Engineer: This site on a DUF1877 domain-containing protein from Cyanophyceae mixes hydrophobic side chains with charged ones, so a nanobody has to cover greasy surface without stranding polar groups.

The target is: MAHKAYAFDWKAFEQDELFIILPRSLECDDVLSLVRYIQLHYAQLKDPYEGEPLDETWQEILENKDVHEYADFTLTRFYDPDRDLGIGEEWIEIDESLSECNRSILLGFPLCSKNNVFDPGRMGSYFQTPERVLDSLRNVRELKIDALESFQTLLEDCSQRRLGLYVTF

The starting nanobody is: EVQLVESGGGVVQPGGSLRLSCVASRITYKLYFMAWYRQTPGNQRDWLATIAYNGSSFYADSVKGRFTVSRDNAKNTVYLQMNSLRPEDTALYYCRDDLFNYWGQGTLVTVSS

Modelled complex:
């Protein structure tokens, strides 16, 4: 179980049509809107696991073909799967020693409704806005935990570039 | 510290209308997604409508065409206009900040003849 974290362009996401398509698709099980989105944009999308750019045969690599899998692909428009700066497998040990408040600064907020939360890996997926990143950075610096060095570097970069964060397992 | 307060509930006859408000205070961030839910005794809260910061919205089938969600970002307020009310719309109505999982206390709507 590895904590993966990426710089996420929340501002671009907020201005994109996906910003409404995604929560609606999760709430209403609207697979077709996500399929159409990928069909329109696949040249700008990547495989979230391997980081390889998609081409016109992108449907052949999907297995589950549910709302979460399609959404997982659409989000790669706003982060680079090849640039993981998460805590990695040391997450397990750190998670066991943290309070709930401190735990949440290493994660973020889930996306969308109480009853169908975006979770393509079924182990948790979380976001932070640029404003939340500032708060998380301050708190991580106060923890002074060596294992968080790479994650702190990511937060510093996101803070400077006014980017958000995507955290997944 | 964030506080959501619903208002506008009351008693109306079938076919009537009500307008609910949800005012957010002590916020330091954008209310990216706000939603309305309702709850009847002994049941879970049912989702009704969601509205994004830019005004885009979507609805549950049970209320589509009868309910309209809107927002005033300058006032940090979200509204639910309820028309053609039916007895089955009787419930406690909540607003929710979906991303940060904050709930209001609810406002009661009773539709009865």
């Amino acid at each position: 179980m590895a904590h993966k974290a990426y710089a996420f362009d929340w501002k671009a996401f907020e201005q994109d049509e996906l910003f409404i398509i995604l929560p609606r698709s999760l709430e209403c099980d609207d697979v077709l809107s996500l399929v159409r989105y990928i069909q329109l944009h696949y040249a700008q999308l990547k495989d979230p696991y391997e980081g390889e750019p998609l081409d016109e045969t992108w449907q052949e690599i999907l297995e589950n073909k549910d709302v979460h899998e399609y959404a997982d692909f659409t989000l790669t428009r706003f982060y680079d799967p090849d640039r993981d700066l998460g805590i990695g497998e040391e997450w397990i040990e750190i998670d066991e020693s943290l309070s709930e408040c401190n735990r949440s600064i290493l994660l973020g907020f889930p996306l969308c409704s109480k009853n169908n939360v975006f979770d393509p890996g079924r182990m948790g997926s979380y976001f932070q806005t640029p404003e939340r990143v500032l708060d998380s950075l301050r708190n991580v610096r106060e923890l002074k935990i060596d294992a968080l060095e790479s994650f702190q570097t990511l937060l510093e970069d996101c803070s400077q570039r006014r980017l958000g964060l995507y955290v997944t397992f | 510290e964030v506080q959501l307060v619903e208002s506008g509930g009351g008693v109306v006859q079938p076919g009537g209308s009500l307008r609910l408000s949800c005012v957010a205070s002590r916020i330091t961030y954008k209310l990216y997604f706000m939603a309305w839910y309702r709850q009847t005794p002994g049941n879970q809260r049912d989702w009704l409508a969601t509205i994004a910061y830019n005004g885009s919205s979507f609805y549950a089938d049970s209320v589509k065409g009868r309910f309209t969600v809107s927002r005033d970002n300058a006032k940090n307020t979200v509204y639910l206009q309820m028309n053609s009310l039916r007895p089955e719309d009787t419930a406690l109505y909540y607003c929710r900040d979906d991303l940060f999982n904050y709930w209001g206390q609810g406002t009661l709507v009773t539709v009865s003849s």

Analyst: Every structure and every effect on binding here comes from computation rather than experiment. Numbering runs sequentially along each chain, not by an antibody scheme.

Engineer: The first step is L99Y, in the binder's CDR3. What happens?

Analyst: Leu99 rests against the target's Trp10, Phe109 and Leu111. With tyrosine, the design ranks far lower than the start. No reliable pose emerges, perhaps because the larger, more polar ring fits this hydrophobic patch poorly.

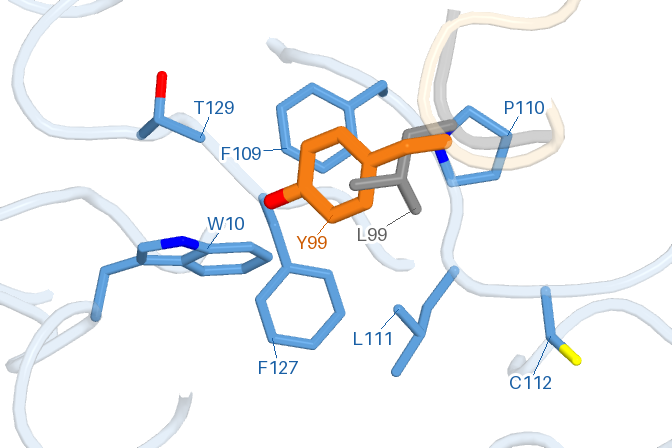
L99Y is overlaid on the earlier pose, with the old side chain gray, the new one orange, and target residues including Trp10, Phe109 and Leu111 blue. These views use one predicted model apiece and draw its polar contacts as dashes; only those that persist from model to model count as bonds in the text.

Engineer: What about F58A, in CDR2?

Analyst: Phe58 lies across the target's helical residues Ile20, Pro23, Arg24 and Glu27. Computed binding goes down sharply. The binder has no dependable placement, and a methyl group probably covers too little of that surface.

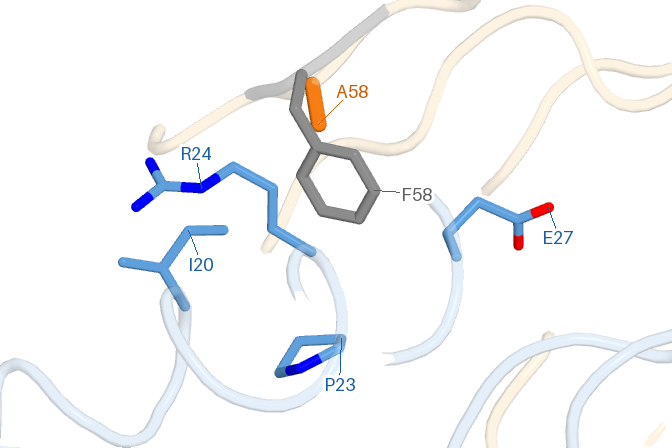
F58A is laid onto the earlier pose beside target Ile20, Pro23, Arg24 and Glu27.

Engineer: And F33L, in CDR1?

Analyst: Phe33 touches target Phe19 and Pro23. The variant scores below the start. Leucine keeps both partners, but binder Lys30 loses its salt bridge to target Glu14, and binder Tyr32 its hydrogen bond to target Trp10. Binder Trp47 shifts from target Glu27 to Arg24, while binder Arg96 pairs with Glu27. The smaller side chain may let the interface settle differently.

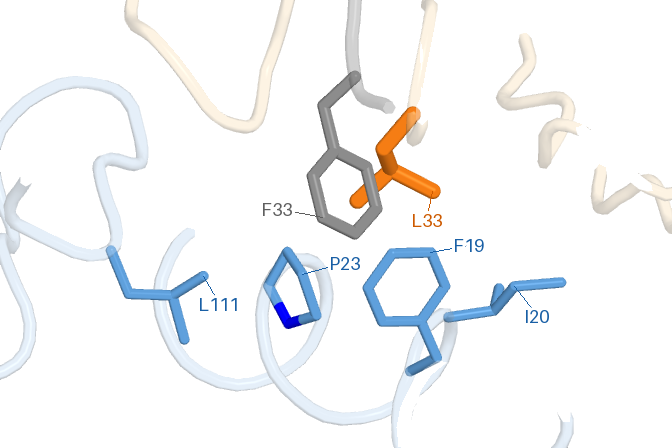
F33L appears with target Phe19, Ile20, Pro23 and Leu111.

Engineer: How does F100I fare in CDR3?

Analyst: Phe100 leans on target Phe109. Isoleucine is expected to hurt badly. The pose becomes uncertain, possibly because branching near the backbone strains the loop.

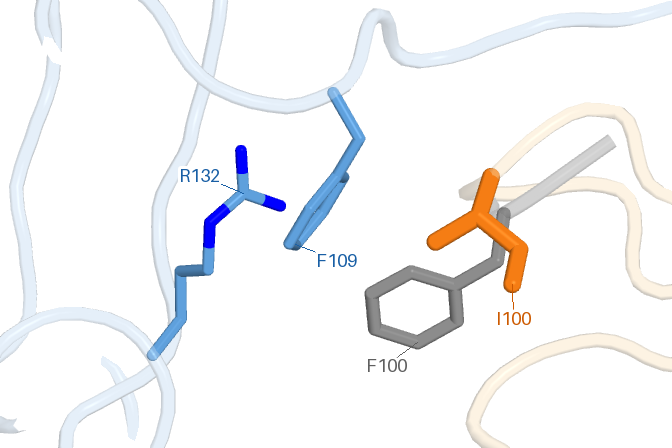
F100I is shown near target Phe109 and Arg132.

Engineer: And F100G?

Analyst: This replaces the same ring against target Phe109, and the design ranks higher, becoming the incumbent. Glycine makes no lasting contact, so contacts don't explain the gain. It may allow a loop shape that both larger residues resist.

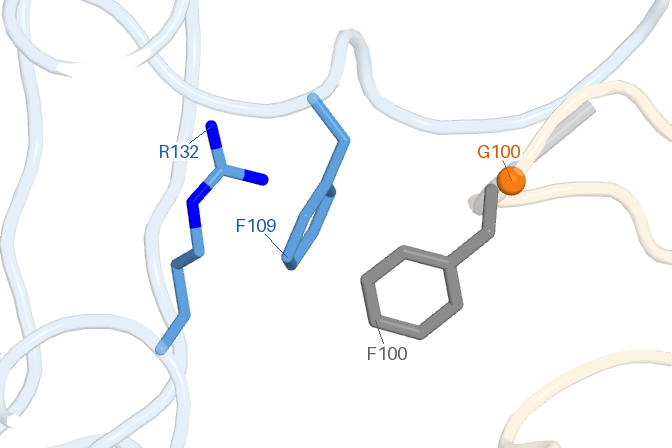
F100G is shown near target Phe109 and Arg132.

Engineer: With Gly100 carried forward, what does R96L do?

Analyst: Arg96, in CDR3, lies against target Lys114. Leucine scores far below the incumbent and yields no trustworthy pose. That one contact hardly explains the drop, though arginine's reach or polar tip may matter.

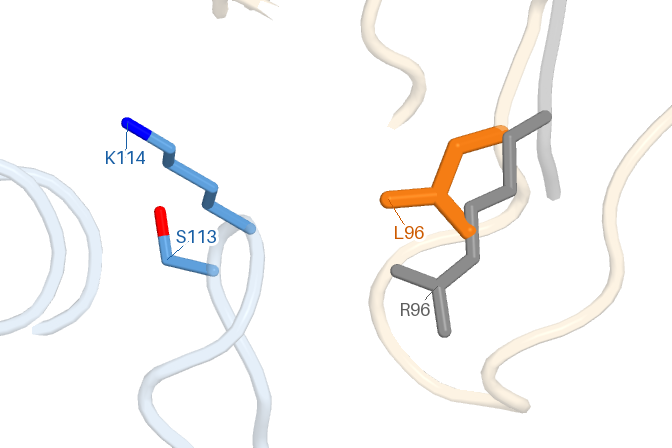
R96L is drawn with target Ser113 and Lys114.

Engineer: What about Y32P, in CDR1?

Analyst: Tyr32 hydrogen-bonds to target Trp10 and nestles among that residue, Glu14, Phe19 and Thr129. Computed binding goes down steeply. No clear pose remains, plausibly because proline removes both ring and hydroxyl while restricting the backbone.

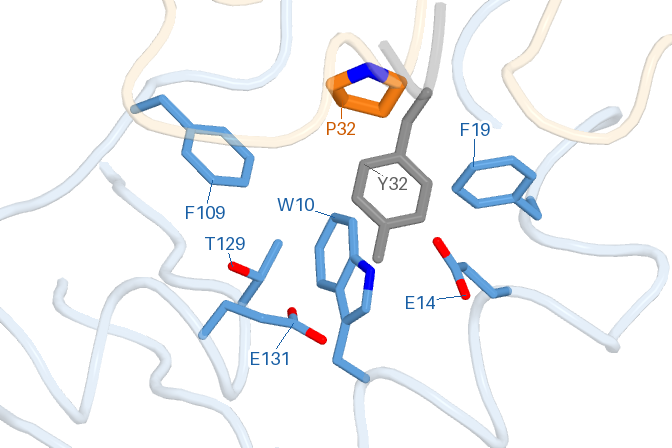
Y32P appears among target Trp10, Glu14, Phe19 and Thr129.

Engineer: How does L99Y behave with Gly100 beside it?

Analyst: In the incumbent, Leu99 still meets target Trp10, Phe109 and Leu111. The variant ranks lower, by less than before. Tyrosine keeps Phe109 and reaches target Thr129 but loses Trp10 and Leu111. A more flexible loop may accommodate the ring without recovering leucine's fit.

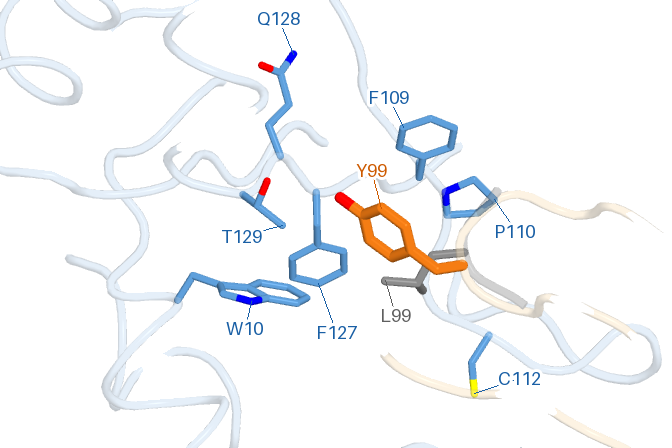
L99Y is shown with target Trp10, Phe109 and Thr129.

Engineer: And L99S?

Analyst: The same three hydrophobic contacts belong to the outgoing leucine. Serine is expected to hurt greatly, and the binder cannot be placed with confidence. Together with tyrosine, this suggests a preference for a medium-sized nonpolar side chain.

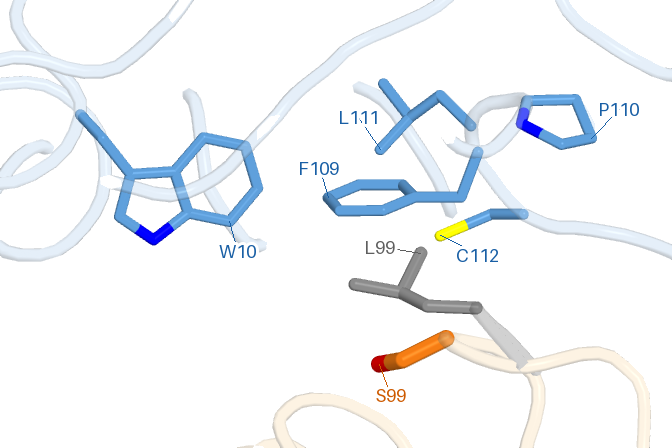
L99S is overlaid on the earlier pose near target Trp10, Phe109 and Leu111.

Engineer: What does Y32F do?

Analyst: Tyr32 has its hydrogen bond to target Trp10 and its ring contacts there and at Glu14, Phe19 and Thr129. Phenylalanine scores far below the incumbent, with an unresolved pose. Only the hydroxyl is removed, so its hydrogen bonding probably matters.

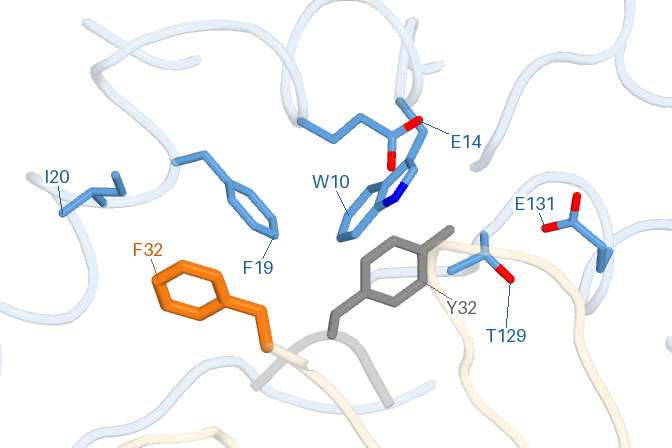
Y32F appears with target Trp10, Glu14, Phe19 and Thr129.

Engineer: The next substitution is F58D. How does it compare?

Analyst: Phe58 covers target Ile20, Pro23, Arg24 and Glu27. Aspartate ranks far lower. There is no reliable pose to inspect, but lost hydrophobic cover and repulsion from Glu27 may outweigh any attraction to Arg24.

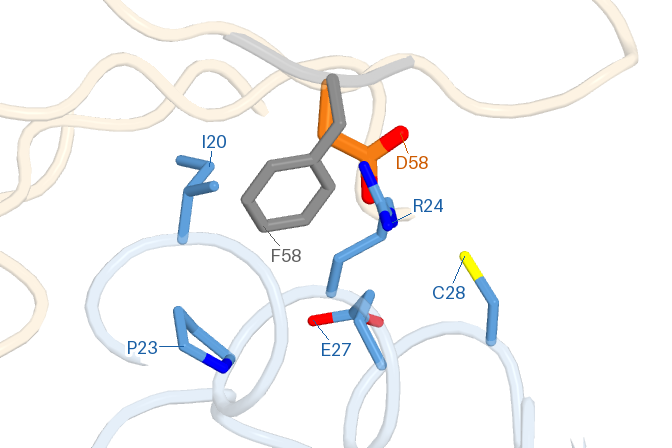
F58D is laid onto the earlier pose by target Ile20, Pro23, Arg24 and Glu27.

Engineer: And F58Y?

Analyst: Starting from those same four contacts, computed binding goes down a long way. The pose is again uncertain. This spot seems to need a ring yet lack room or a partner for a hydroxyl.

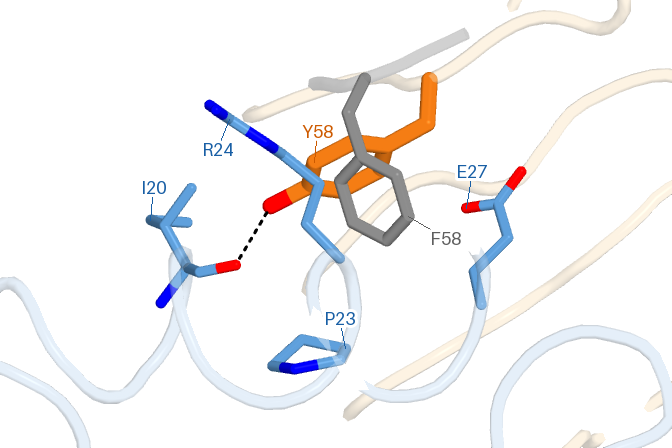
F58Y is drawn beside target Ile20, Pro23, Arg24 and Glu27.

Engineer: What happens with F33E?

Analyst: Phe33 sits on target Phe19 and Pro23. Glutamate is expected to hurt severely. No convincing arrangement appears, likely because burying a charge against nonpolar residues is costly.

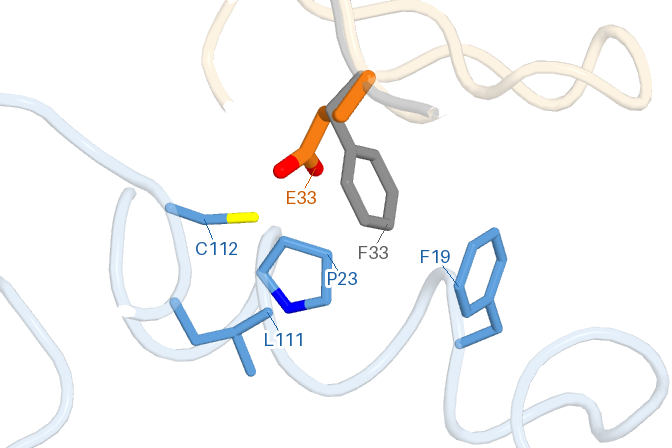
F33E is overlaid on the earlier pose near target Phe19 and Pro23.

Engineer: What about D98W, in CDR3?

Analyst: Asp98 only grazes target Cys112 and Ser113. The variant scores above the incumbent and replaces it. Tryptophan lies against target Pro23, Leu26 and Leu111 and hydrogen-bonds to Glu27, probably filling an unused hydrophobic patch.

Elsewhere, binder Tyr29 meets target Phe109, binder Tyr32 hydrogen-bonds to target Glu131, and binder Arg96 bonds to the backbone of target Cys112. Binder Tyr37 and Arg96 both release target Lys114, which costs Tyr37 a hydrogen bond.

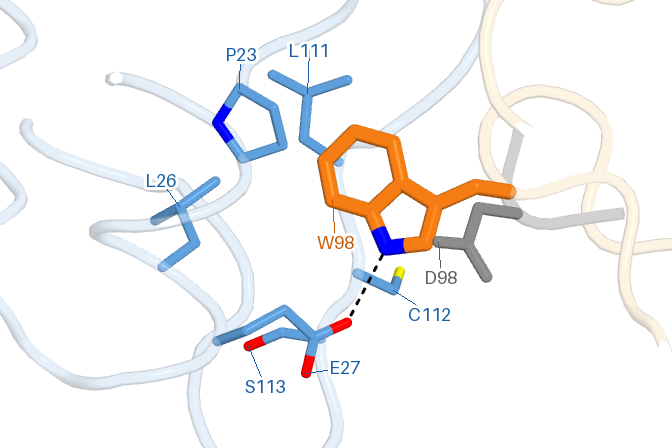
D98W is shown with target Pro23, Leu26, Glu27 and Leu111.

Engineer: With Trp98 and Gly100 in place, what does Y32D do?

Analyst: Tyr32 now touches target Trp10, Glu14, Phe19, Thr129 and Glu131, hydrogen-bonding to the last. Aspartate ranks far lower and leaves the pose in doubt. Presumably it loses the ring's packing and brings negative charge near two glutamates.

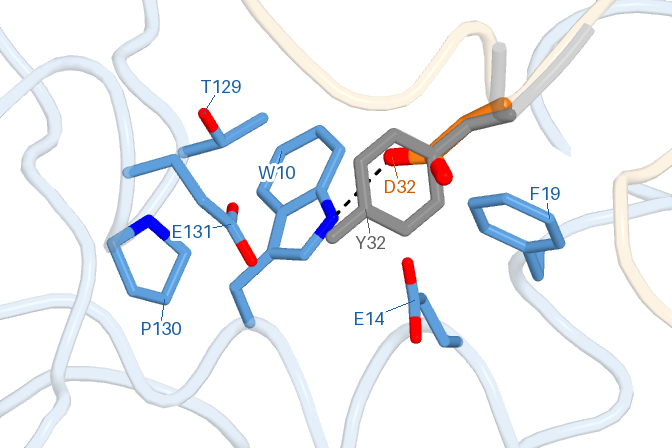
Y32D appears among target Trp10, Glu14, Phe19 and Glu131.

Engineer: And F33Y?

Analyst: Phe33 still contacts target Phe19 and Pro23. Computed binding goes up, making this the incumbent. Tyrosine keeps both contacts and hydrogen-bonds to the backbone of Phe19. Binder Asn54 also reaches Phe19, while binder Trp98 loses its bond to target Glu27. Unlike leucine or glutamate, tyrosine preserves the ring while adding a polar anchor, which likely explains the gain.

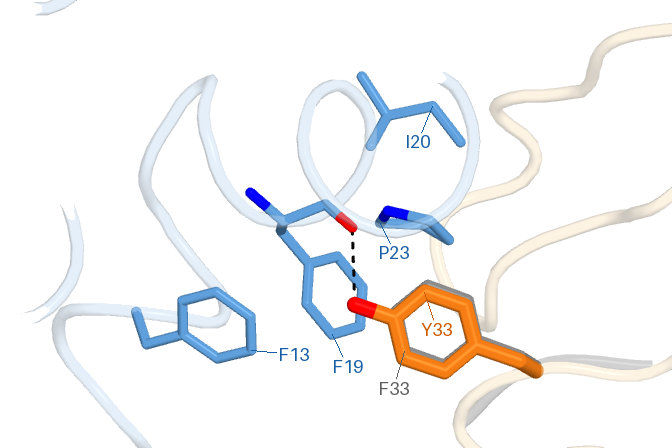
F33Y is drawn with target Phe13, Phe19, Ile20 and Pro23.

Engineer: Which design is best overall?

Analyst: The one carrying F33Y, D98W and F100G ranks far higher than the start, and its predicted interface is confident.

Its sequence is: EVQLVESGGGVVQPGGSLRLSCVASRITYKLYYMAWYRQTPGNQRDWLATIAYNGSSFYADSVKGRFTVSRDNAKNTVYLQMNSLRPEDTALYYCRDWLGNYWGQGTLVTVSS

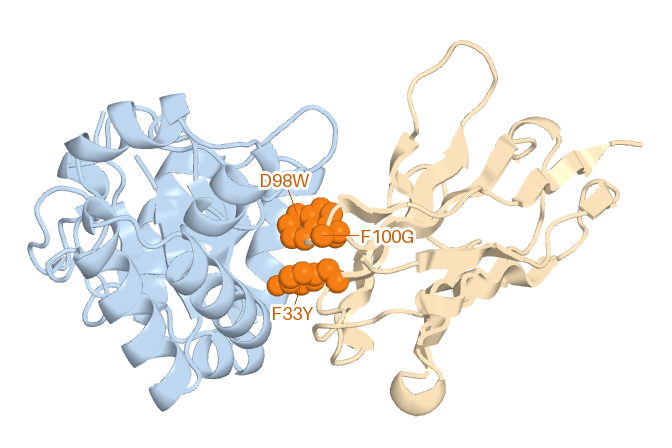
The whole final complex shows the target in pale blue and the binder in pale orange, with side chains that differ from the start as orange spheres.

Engineer: So what does this target want from a binder?

Analyst: The predictions favor aromatic cover of its helical face. That means binder Tyr33 on target Phe19 and Pro23, binder Phe58 across target Ile20, Pro23, Arg24 and Glu27, and binder Trp98 bridging target Pro23 and Leu26 to the loop at Leu111 and Cys112. In CDR3, they also favor Leu99 against target Trp10 and Phe109, Arg96 bonding to the target backbone, and glycine at position 100.

Hydroxyls are favored where they find a partner, as at binder positions 32 and 33, and disfavored at 58 and 99. The predictions also argue against acidic residues at 32, 33 or 58, shrinking those rings, leucine at 96 and isoleucine at 100.